Student: The target is a DUF951 domain-containing protein from Eubacteriales, possibly just one domain of it: MPGKFFLYKYEVGDVVVMRKKHPCGSNRWLLTRVGSECKMTCEGCGRQMSMDRPTLEKATSDVIREKDTEEDNG

The starting antibody Fv, numbered sequentially along each chain, is: VH: QVQLQESGPGLVKPSQTLSLTCSFSGFSFSGDFEVVGWIRQPSGKGLEWLAHIYSYGLKNYNPSLKSRLTISKDTSKNQVSLKITSVTAADTAVYFCARIRTRYLAMASWGQGTLVTVSS VL: DIQMTQSTSSLSASVGDRVTITCRASQSVENWLNWYQQKPGKAVKLLIYWASSLHSGVPSRFSGSGSGTDYTLTISSLQQEDFATYFCQQSLQRPFTFGQGTKLEIK

Predicted structure:
């Protein structure tokens, strides 16, 4: 069965909640680059890491995305 | 309208603790994406990021100052506070608070700043 | 730490001029680059976020461009109210760091 995040459309600026906590105690990661290899920064300690898209999809428990309503002034 | 206003002591003696409060309105400090932070500017100098706090409680500090900084929030009062211990003349600056948008970590709304002078 | 350099500390221009302000990072900031305007006695204003996105309420004469280590802020037709100090800031990596500023003065 494909996972919940199979082929998910990750965007730069998404906050990815990981299934496992980082040693600093946080499991929230800000996506800084999206591609075949994704880069991210731990919100807790600032550690940066990369993983390929399939690995990211399996590691993700949730994705939180801020909506920017101020863009309607265009 | 988002508004932020800093308050502080104006004058602090060396070795004392500097306490600042950011009072804000126009948004609720709640949920996953609200962040308020502190930036300072010594006279005629550049801007230095000090710390920020997420509404859900996570805190980040500039590593060069981390041992002296404490950031805190009072959500019911729409306030964020910063303490800097063991101040010296190097801590003389205008102190700003700002609402930080997490998607791009941009300081979207700033207070007008409050001057703090460290002097005997 | 990522160091942000604005090579020009002061720039003179006239109303109506096209003005370009540059910012260079010591390593790639991958478009995590913001621009601010500061006037004496006033709150700092965000102009541009994520290298090229115009913040709400900012006049369209302001634009941002660049990638990697090199970024620019452009004012297409300078107005009287645009005389101010301009700062770039990277937000890719903590500590977040600012350029030293470029003061735009009346010629």
């Amino acid at each position: 069965m494909p996972g919940k995040f199979f082929l998910y459309k990750y965007e730069v600026g998404d906050v990815v909640v990981m299934r496992k906590k980082h040693p600093c105690g946080s499991n929230r990661w800000l996506l800084t680059r999206v591609g075949s290899e994704c880069k991210m920064t731990c919100e807790g300690c600032g550690r940066q890491m990369s993983m390929d898209r399939p690995t990211l999809e399996k590691a993700t428990s949730d994705v939180i995305r801020e909506k920017d309503t101020e863009e309607d002034n265009g | 309208q988002v508004q932020l206003q800093e308050s502080g002591p104006g004058l602090v003696k060396p070795s004392q603790t500097l306490s600042l409060t950011c009072s804000f309105s126009g948004f609720s400090f709640s949920g996953d994406f609200e962040v308020v932070g502190w930036i300072r500017q010594p006279s005629g100098k550049g801007l230095e990021w000090l710390a920020h706090i997420y509404s859900y409680g996570l805190k980040n500090y500039n590593p060069s100052l981390k041992s002296r900084l404490t950031i805190s929030k009072d959500t019911s009062k729409n306030q964020v506070s910063l303490k800097i211990t063991s101040v010296t003349a190097a801590d003389t600056a205008v102190y700003f608070c700002a609402r930080i948008r997490t998607r791009y970590l941009a300081m979207a709304s700033w207070g007008q700043g409050t001057l703090v002078t460290v002097s005997s | 730490d990522i160091q942000m350099t604005q090579s020009t500390s002061s720039l003179s221009a006239s109303v109506g001029d096209r003005v370009t302000i540059t910012c260079r990072a010591s390593q790639s900031v991958e478009n995590w680059l913001n621009w601010y305007q500061q006037k004496p006695g006033k709150a700092v204003k965000l102009l541009i976020y994520w290298a090229s996105s115009l913040h709400s309420g900012v006049p369209s004469r302001f634009s941002g461009s660049g990638s990697g280590t090199d970024y620019t802020l452009t004012i297409s037709s300078l107005q009287q109210e645009d005389f101010a100090t301009y700062f770039c800031q990277q937000s890719l990596q903590r500590p977040f760091t600012f350029g030293q500023g470029t003061k735009l003065e009346i010629k």

Tutor: All the structures and binding effects here are computed predictions, and none has been tested by experiment.

Student: Assume heavy-chain N to L at position 60 is introduced. Is binding predicted to drop?

Tutor: Yes, it's predicted to drop sharply. Heavy-chain N60, in CDR-H2, hydrogen bonds to the backbone of target E43. Leucine is similar in size but has no polar group, and it only grazes target E43 and G44. The lost bond is the likely cost, and asparagine stays.

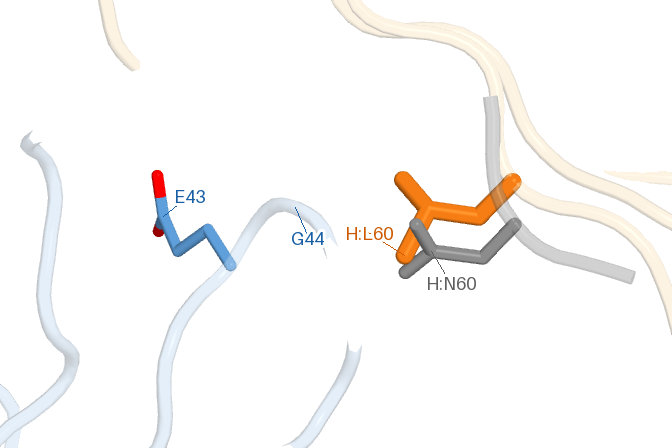
Heavy-chain N to L at position 60 beside target E43 and G44, with the old side chain gray, the new one orange and target residues blue. Each close-up shows one of several predicted models, with close polar atoms joined by dashes; some don't hold up in repeat predictions, and the text doesn't count them.

Student: Any binding benefit from heavy-chain Y to G at position 54?

Tutor: None. It's a large predicted liability. This CDR-H2 tyrosine rests against target E43, and glycine removes the whole side chain. The variant can't be placed reliably on the target, so its contacts are unknown, though lost packing and a looser loop are plausible causes.

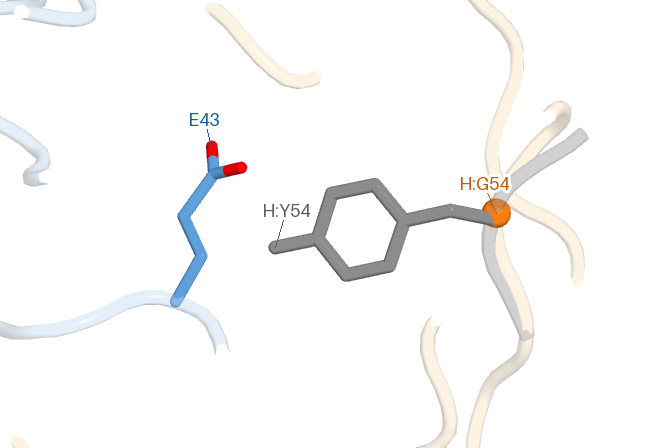
Heavy-chain Y to G at position 54, overlaid on the parent's pose near target E43.

Student: Is the variant with heavy-chain R to Y at position 101 likely to gain or lose affinity?

Tutor: It's predicted to lose affinity. The arginine, in CDR-H3, forms a salt bridge with target E66. Tyrosine lies against target E66 and T69 and bonds to the T69 backbone, but these neutral contacts apparently don't make up for the charge pair.

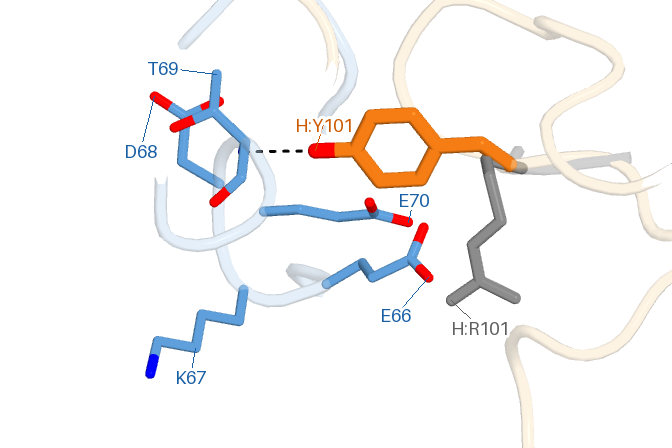
Heavy-chain R to Y at position 101, with target E66 through E70.

Student: Suppose we take heavy-chain F to Y at position 33. Does predicted binding fall?

Tutor: No, it's predicted to rise. In CDR-H1, phenylalanine contacts target I64, R65 and E66. Tyrosine sits against target V15, R28, E43 and I64, and its hydroxyl bonds to E43. Heavy-chain R101 and T102 also add contacts with target E66, so the gain may come from the hydroxyl or from neighbors settling differently. This variant becomes the parent.

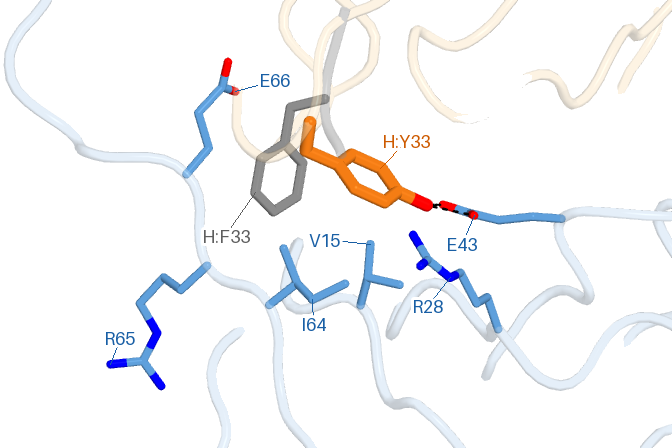
Heavy-chain F to Y at position 33, among target V15, R28, E43 and I64 through E66.

Student: Does binding benefit from heavy-chain Y to W at position 56?

Tutor: No, it's a predicted liability. Both rings meet target R28 from CDR-H2, but only tyrosine hydrogen bonds to target E43. Heavy-chain Y33 also loses its own bond to that glutamate and shifts from target V15 and R28 toward E66. The bulkier ring, lacking a hydroxyl, seems to disturb this polar cluster.

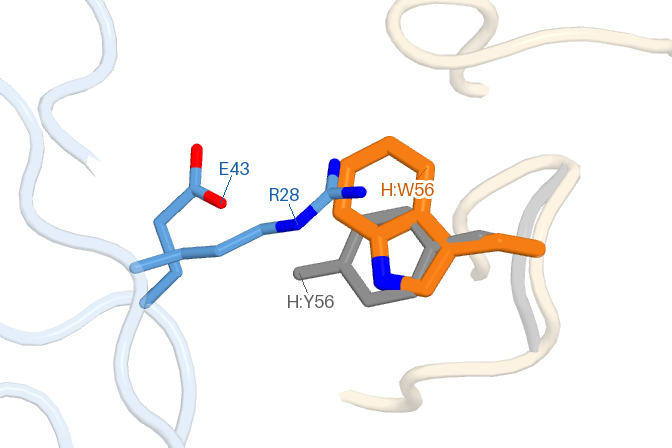
Heavy-chain Y to W at position 56, with target R28 and E43.

Student: Should I expect light-chain W to Y at position 32 to gain or lose affinity?

Tutor: Expect a large loss. This CDR-L1 tryptophan covers target V12, L30 and T32 and hydrogen bonds to the T32 backbone. Tyrosine still touches V12 and T32 but loses L30 and the bond. Tryptophan probably suits this patch because it combines a broad nonpolar face with a well-placed NH donor.

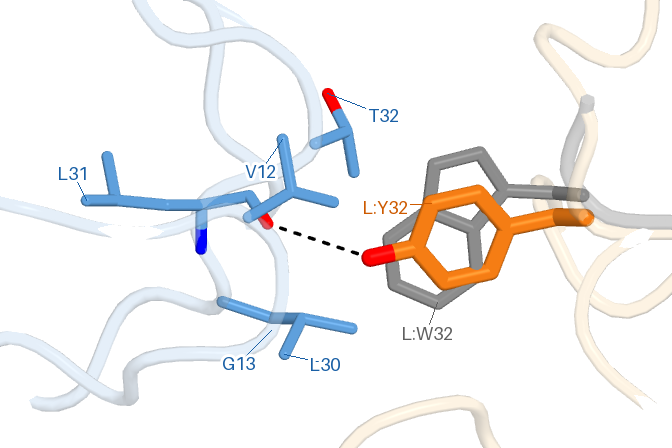
Light-chain W to Y at position 32, with target V12, L30 and T32.

Student: Assume light-chain N to I at position 31. Is binding predicted to weaken?

Tutor: No, it's predicted to strengthen. The CDR-L1 asparagine has no consistent target contact, and isoleucine only brushes target V12. Elsewhere, heavy-chain R103 gains packing with target E66, and the light-chain L92 backbone bonds to target Q48. The direct contact explains little, so the effect may be indirect. The edit joins heavy-chain Y33 in the parent.

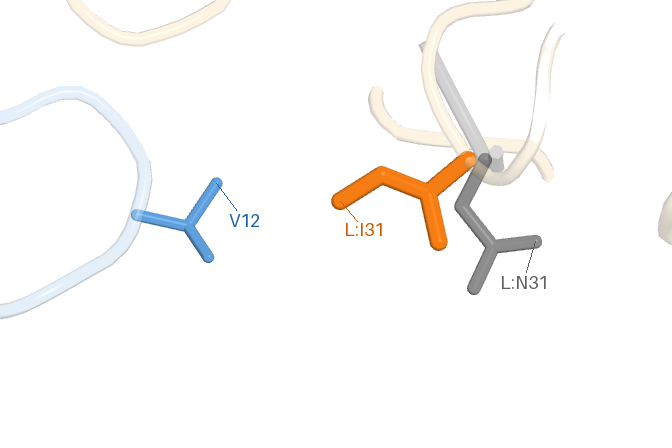
Light-chain N to I at position 31, near target V12.

Student: Any benefit from heavy-chain T to Q at position 102?

Tutor: Yes, a predicted benefit. Both residues bond to target E66 through their CDR-H3 backbone, but the longer glutamine also hydrogen bonds to the backbone of target G13 and leans on V15. That reach probably helps. Meanwhile, heavy-chain D32 gains contacts with target R28 and I64, and heavy-chain Y33 trades its target V15 and R28 contacts and E43 bond for packing against E66. This edit is carried forward too.

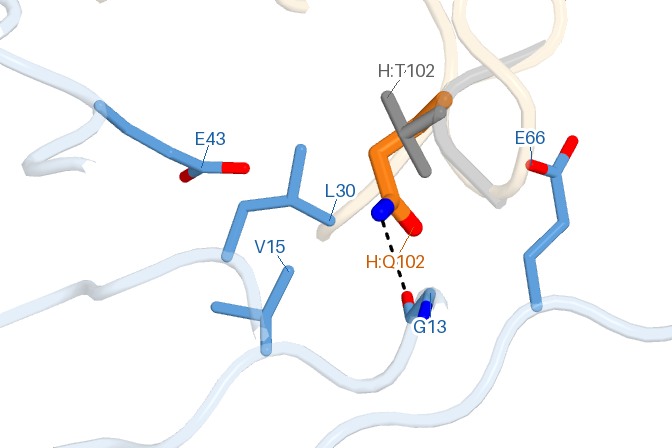
Heavy-chain T to Q at position 102, with target G13, V15 and E66.

Student: Is heavy-chain R to K at position 101 likely to raise or lower affinity?

Tutor: Likely neither; predicted affinity holds. Lysine keeps the packing and salt bridge with target E66 and adds a bridge to D72, while heavy-chain D32 loses a backbone bond to target R28. Together with the tyrosine variant, this suggests that positive charge matters more here than exact shape. The parent keeps arginine.

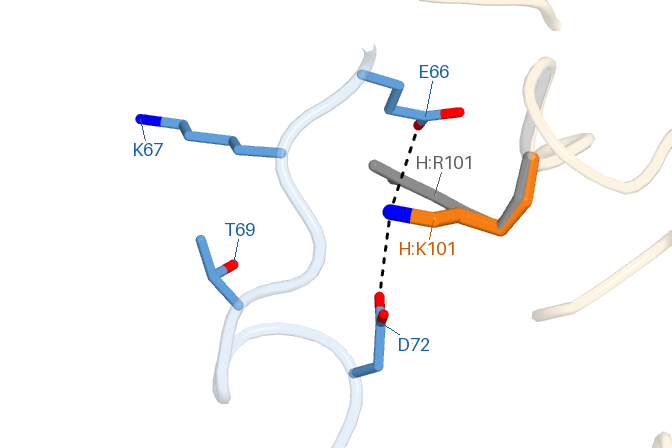
Heavy-chain R to K at position 101, with target E66 and D72.

Student: With light-chain W to L at position 32, is binding predicted to drop?

Tutor: Yes, it's predicted to drop. Leucine touches only target T32, giving up V12, L30 and the backbone bond, and a few contacts shift elsewhere. Neither a smaller aromatic nor an aliphatic side chain appears to reproduce what tryptophan supplies.

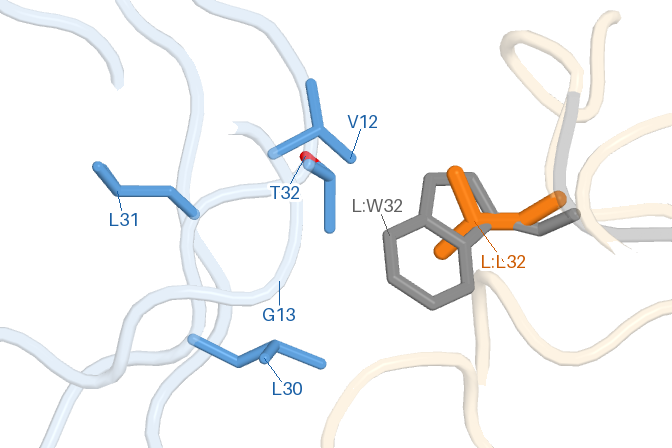
Light-chain W to L at position 32, with target V12, L30 and T32.

Student: Is there a binding benefit from heavy-chain R to N at position 103?

Tutor: None. It's a modeled liability. This CDR-H3 arginine forms salt bridges with target E11 and D14 and bonds to the V12 backbone. Short, neutral asparagine loses all of that, though it keeps the target G13 and E66 contacts, and CDR-H1 contacts rearrange. Reaching the acidic pair seems to outweigh arginine's closeness to the positive target R65.

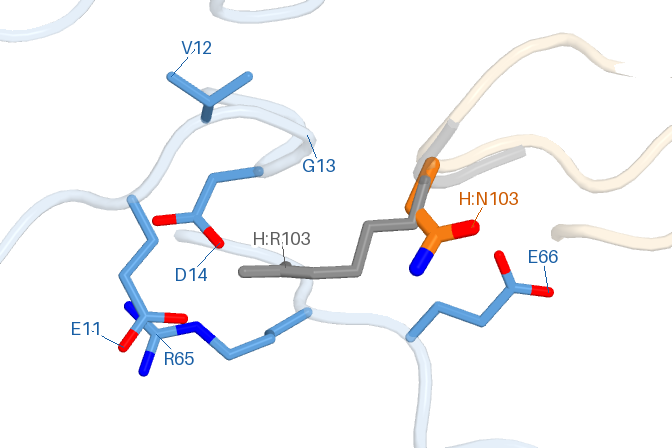
Heavy-chain R to N at position 103, with target E11 through D14, R65 and E66.

Student: How do you assess light-chain Q to H at position 93: affinity gained or lost?

Tutor: Neither, by prediction. The CDR-L3 glutamine skims target Q48, whereas histidine hydrogen bonds to it. Next door, light-chain R94 gains contact with target G46 but loses its bond to the G44 backbone. The changes may cancel, and the parent is unchanged.

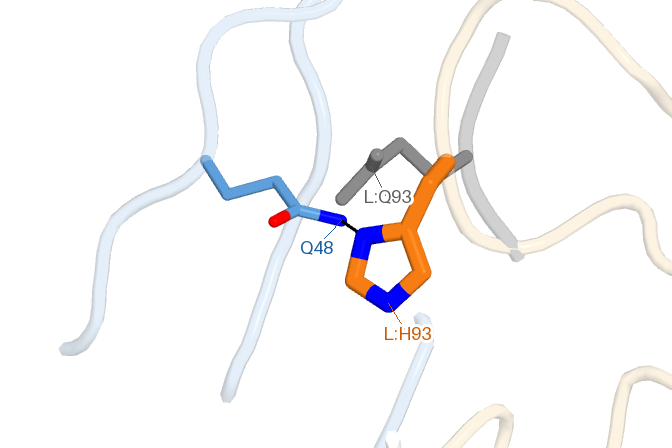
Light-chain Q to H at position 93, beside target Q48.

Student: Assume light-chain H to Y at position 55. Would predicted binding decline?

Tutor: No, it's predicted to stay level. The CDR-L2 histidine hardly reaches target D72, while tyrosine bonds to its backbone. Heavy-chain D32, however, loses its backbone bond to target R28. A bond so near the target's end may be worth little, and the edit isn't kept.

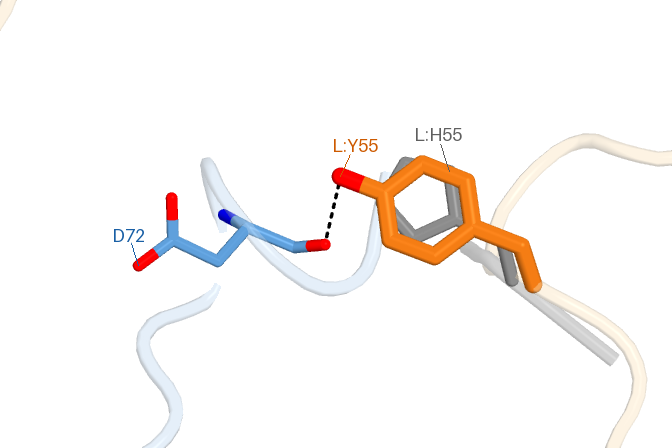
Light-chain H to Y at position 55, beside target D72.

Student: Any advantage in light-chain S to Q at position 56?

Tutor: No benefit and no harm are predicted. This CDR-L2 position swaps a glancing contact with target E70 for one with E71. Neither side chain seems to engage the acidic tail firmly, and serine stays.

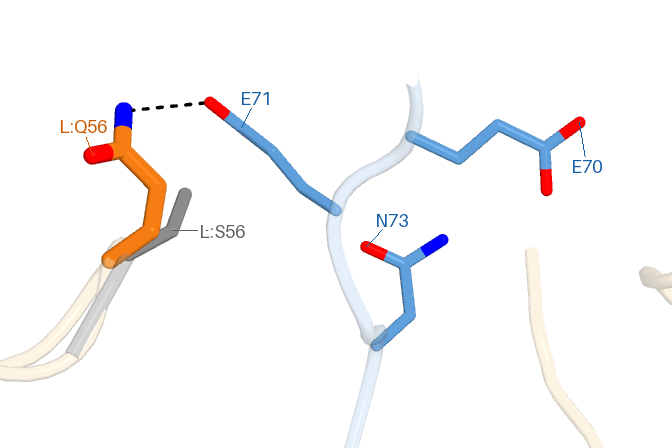
Light-chain S to Q at position 56, with target E70, E71 and N73.

Student: Is the variant with heavy-chain Y to S at position 33 likely to gain or lose affinity?

Tutor: Likely neither; affinity is expected to hold. In this parent, tyrosine lies against target R65 and E66, and serine keeps only E66, with small shifts elsewhere. The ring therefore looks dispensable. Both residues have a hydroxyl that phenylalanine lacks, but neither bonds to target E43 here, so the contacts don't establish why tyrosine helped earlier. It remains in the parent.

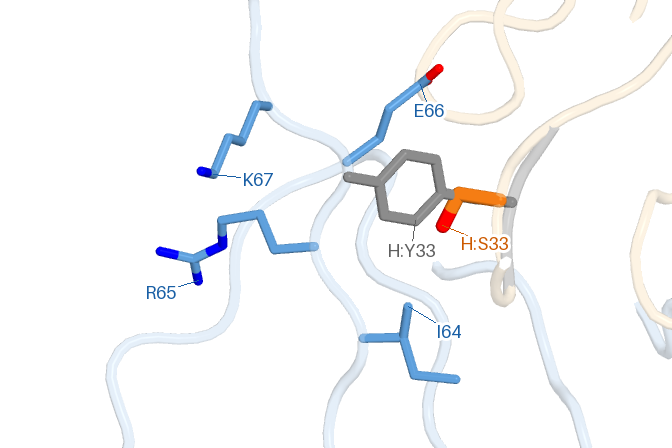
Heavy-chain Y to S at position 33, with target I64 through K67.

Student: If heavy-chain L to V at position 58 is introduced, is a drop predicted?

Tutor: No, binding is predicted to stay level. Leucine rests on target E43 and G44 from CDR-H2, and the shorter valine scarcely meets them. Light-chain R94 also loses its bond to the target G44 backbone. These contacts seem to contribute little, and the parent retains leucine.

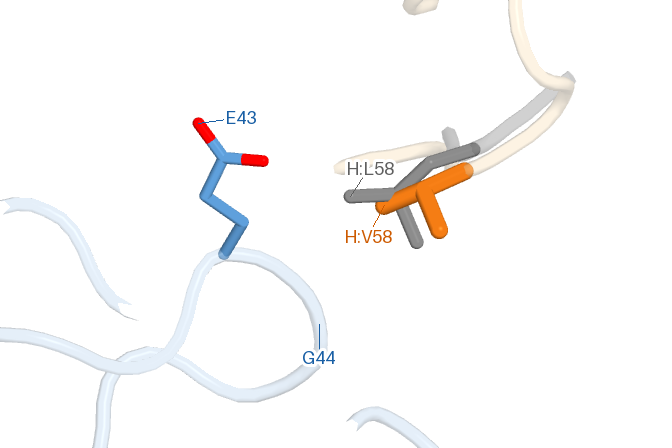
Heavy-chain L to V at position 58, with target E43 and G44.

Student: Does light-chain E to D at position 30 bring any benefit?

Tutor: No predicted benefit, and no harm. The CDR-L1 glutamate forms salt bridges with target R33 and K39, while the shorter aspartate reaches only R33. That pairing may be enough. Glutamate stays.

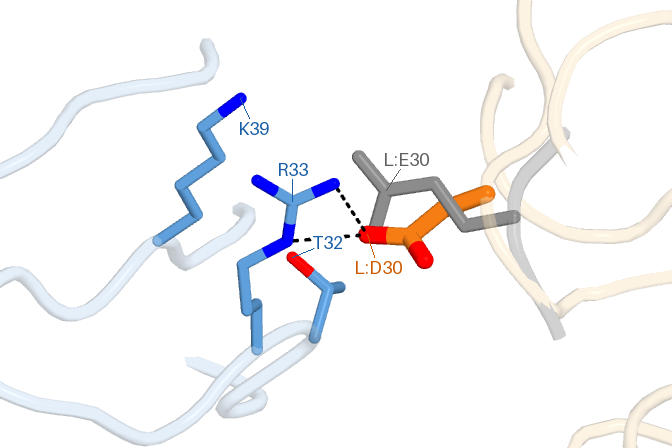
Light-chain E to D at position 30, with target R33 and K39.

Student: Would light-chain L to S at position 92 gain or lose affinity?

Tutor: Probably neither; modeled affinity holds. Serine gives up leucine's packing against target T32, but the CDR-L3 backbone still bonds to target Q48. That bond needs no particular side chain, which may explain the tolerance. The parent stands.

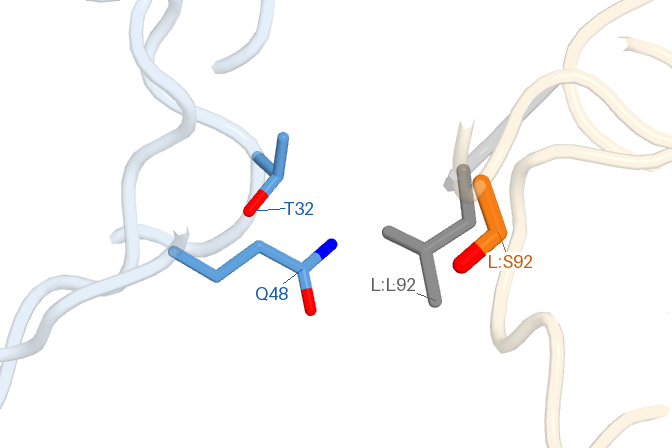
Light-chain L to S at position 92, with target T32 and Q48.

Student: Which design comes out best overall?

Tutor: The one combining heavy-chain F to Y at position 33, heavy-chain T to Q at position 102 and light-chain N to I at position 31. It's predicted to bind far better than the start, with a confidently modeled interface. Its sequence is: VH: QVQLQESGPGLVKPSQTLSLTCSFSGFSFSGDYEVVGWIRQPSGKGLEWLAHIYSYGLKNYNPSLKSRLTISKDTSKNQVSLKITSVTAADTAVYFCARIRQRYLAMASWGQGTLVTVSS VL: DIQMTQSTSSLSASVGDRVTITCRASQSVEIWLNWYQQKPGKAVKLLIYWASSLHSGVPSRFSGSGSGTDYTLTISSLQQEDFATYFCQQSLQRPFTFGQGTKLEIK

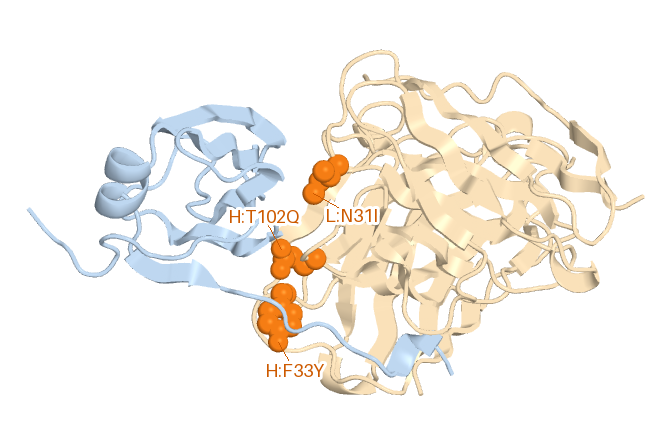
The whole final complex, with the target pale blue, the binder pale orange and side chains that differ from the start as orange spheres.

Student: So what does this target want from a binder?

Tutor: Around target E43, the predictions favor heavy-chain Y54 for packing and heavy-chain Y56 and N60 for hydrogen bonds. Over target V12, L30 and T32, they favor light-chain W32, with isoleucine beside it at position 31. In heavy-chain CDR-H3, they favor arginine or lysine at 101 for target E66, glutamine at 102 to reach the target G13 backbone, and arginine at 103 for target E11 and D14.

At heavy-chain 33, tyrosine is preferred to phenylalanine, though serine does about as well in the final parent. Heavy-chain 58 and light-chain 30, 55, 56, 92 and 93 tolerate the edits tried, and an added hydrogen bond doesn't by itself improve predicted binding. The edits to avoid are those that remove the positive charges at heavy-chain 101 and 103, shrink light-chain W32, or strip away the CDR-H2 ring packing and hydrogen bonds at target E43.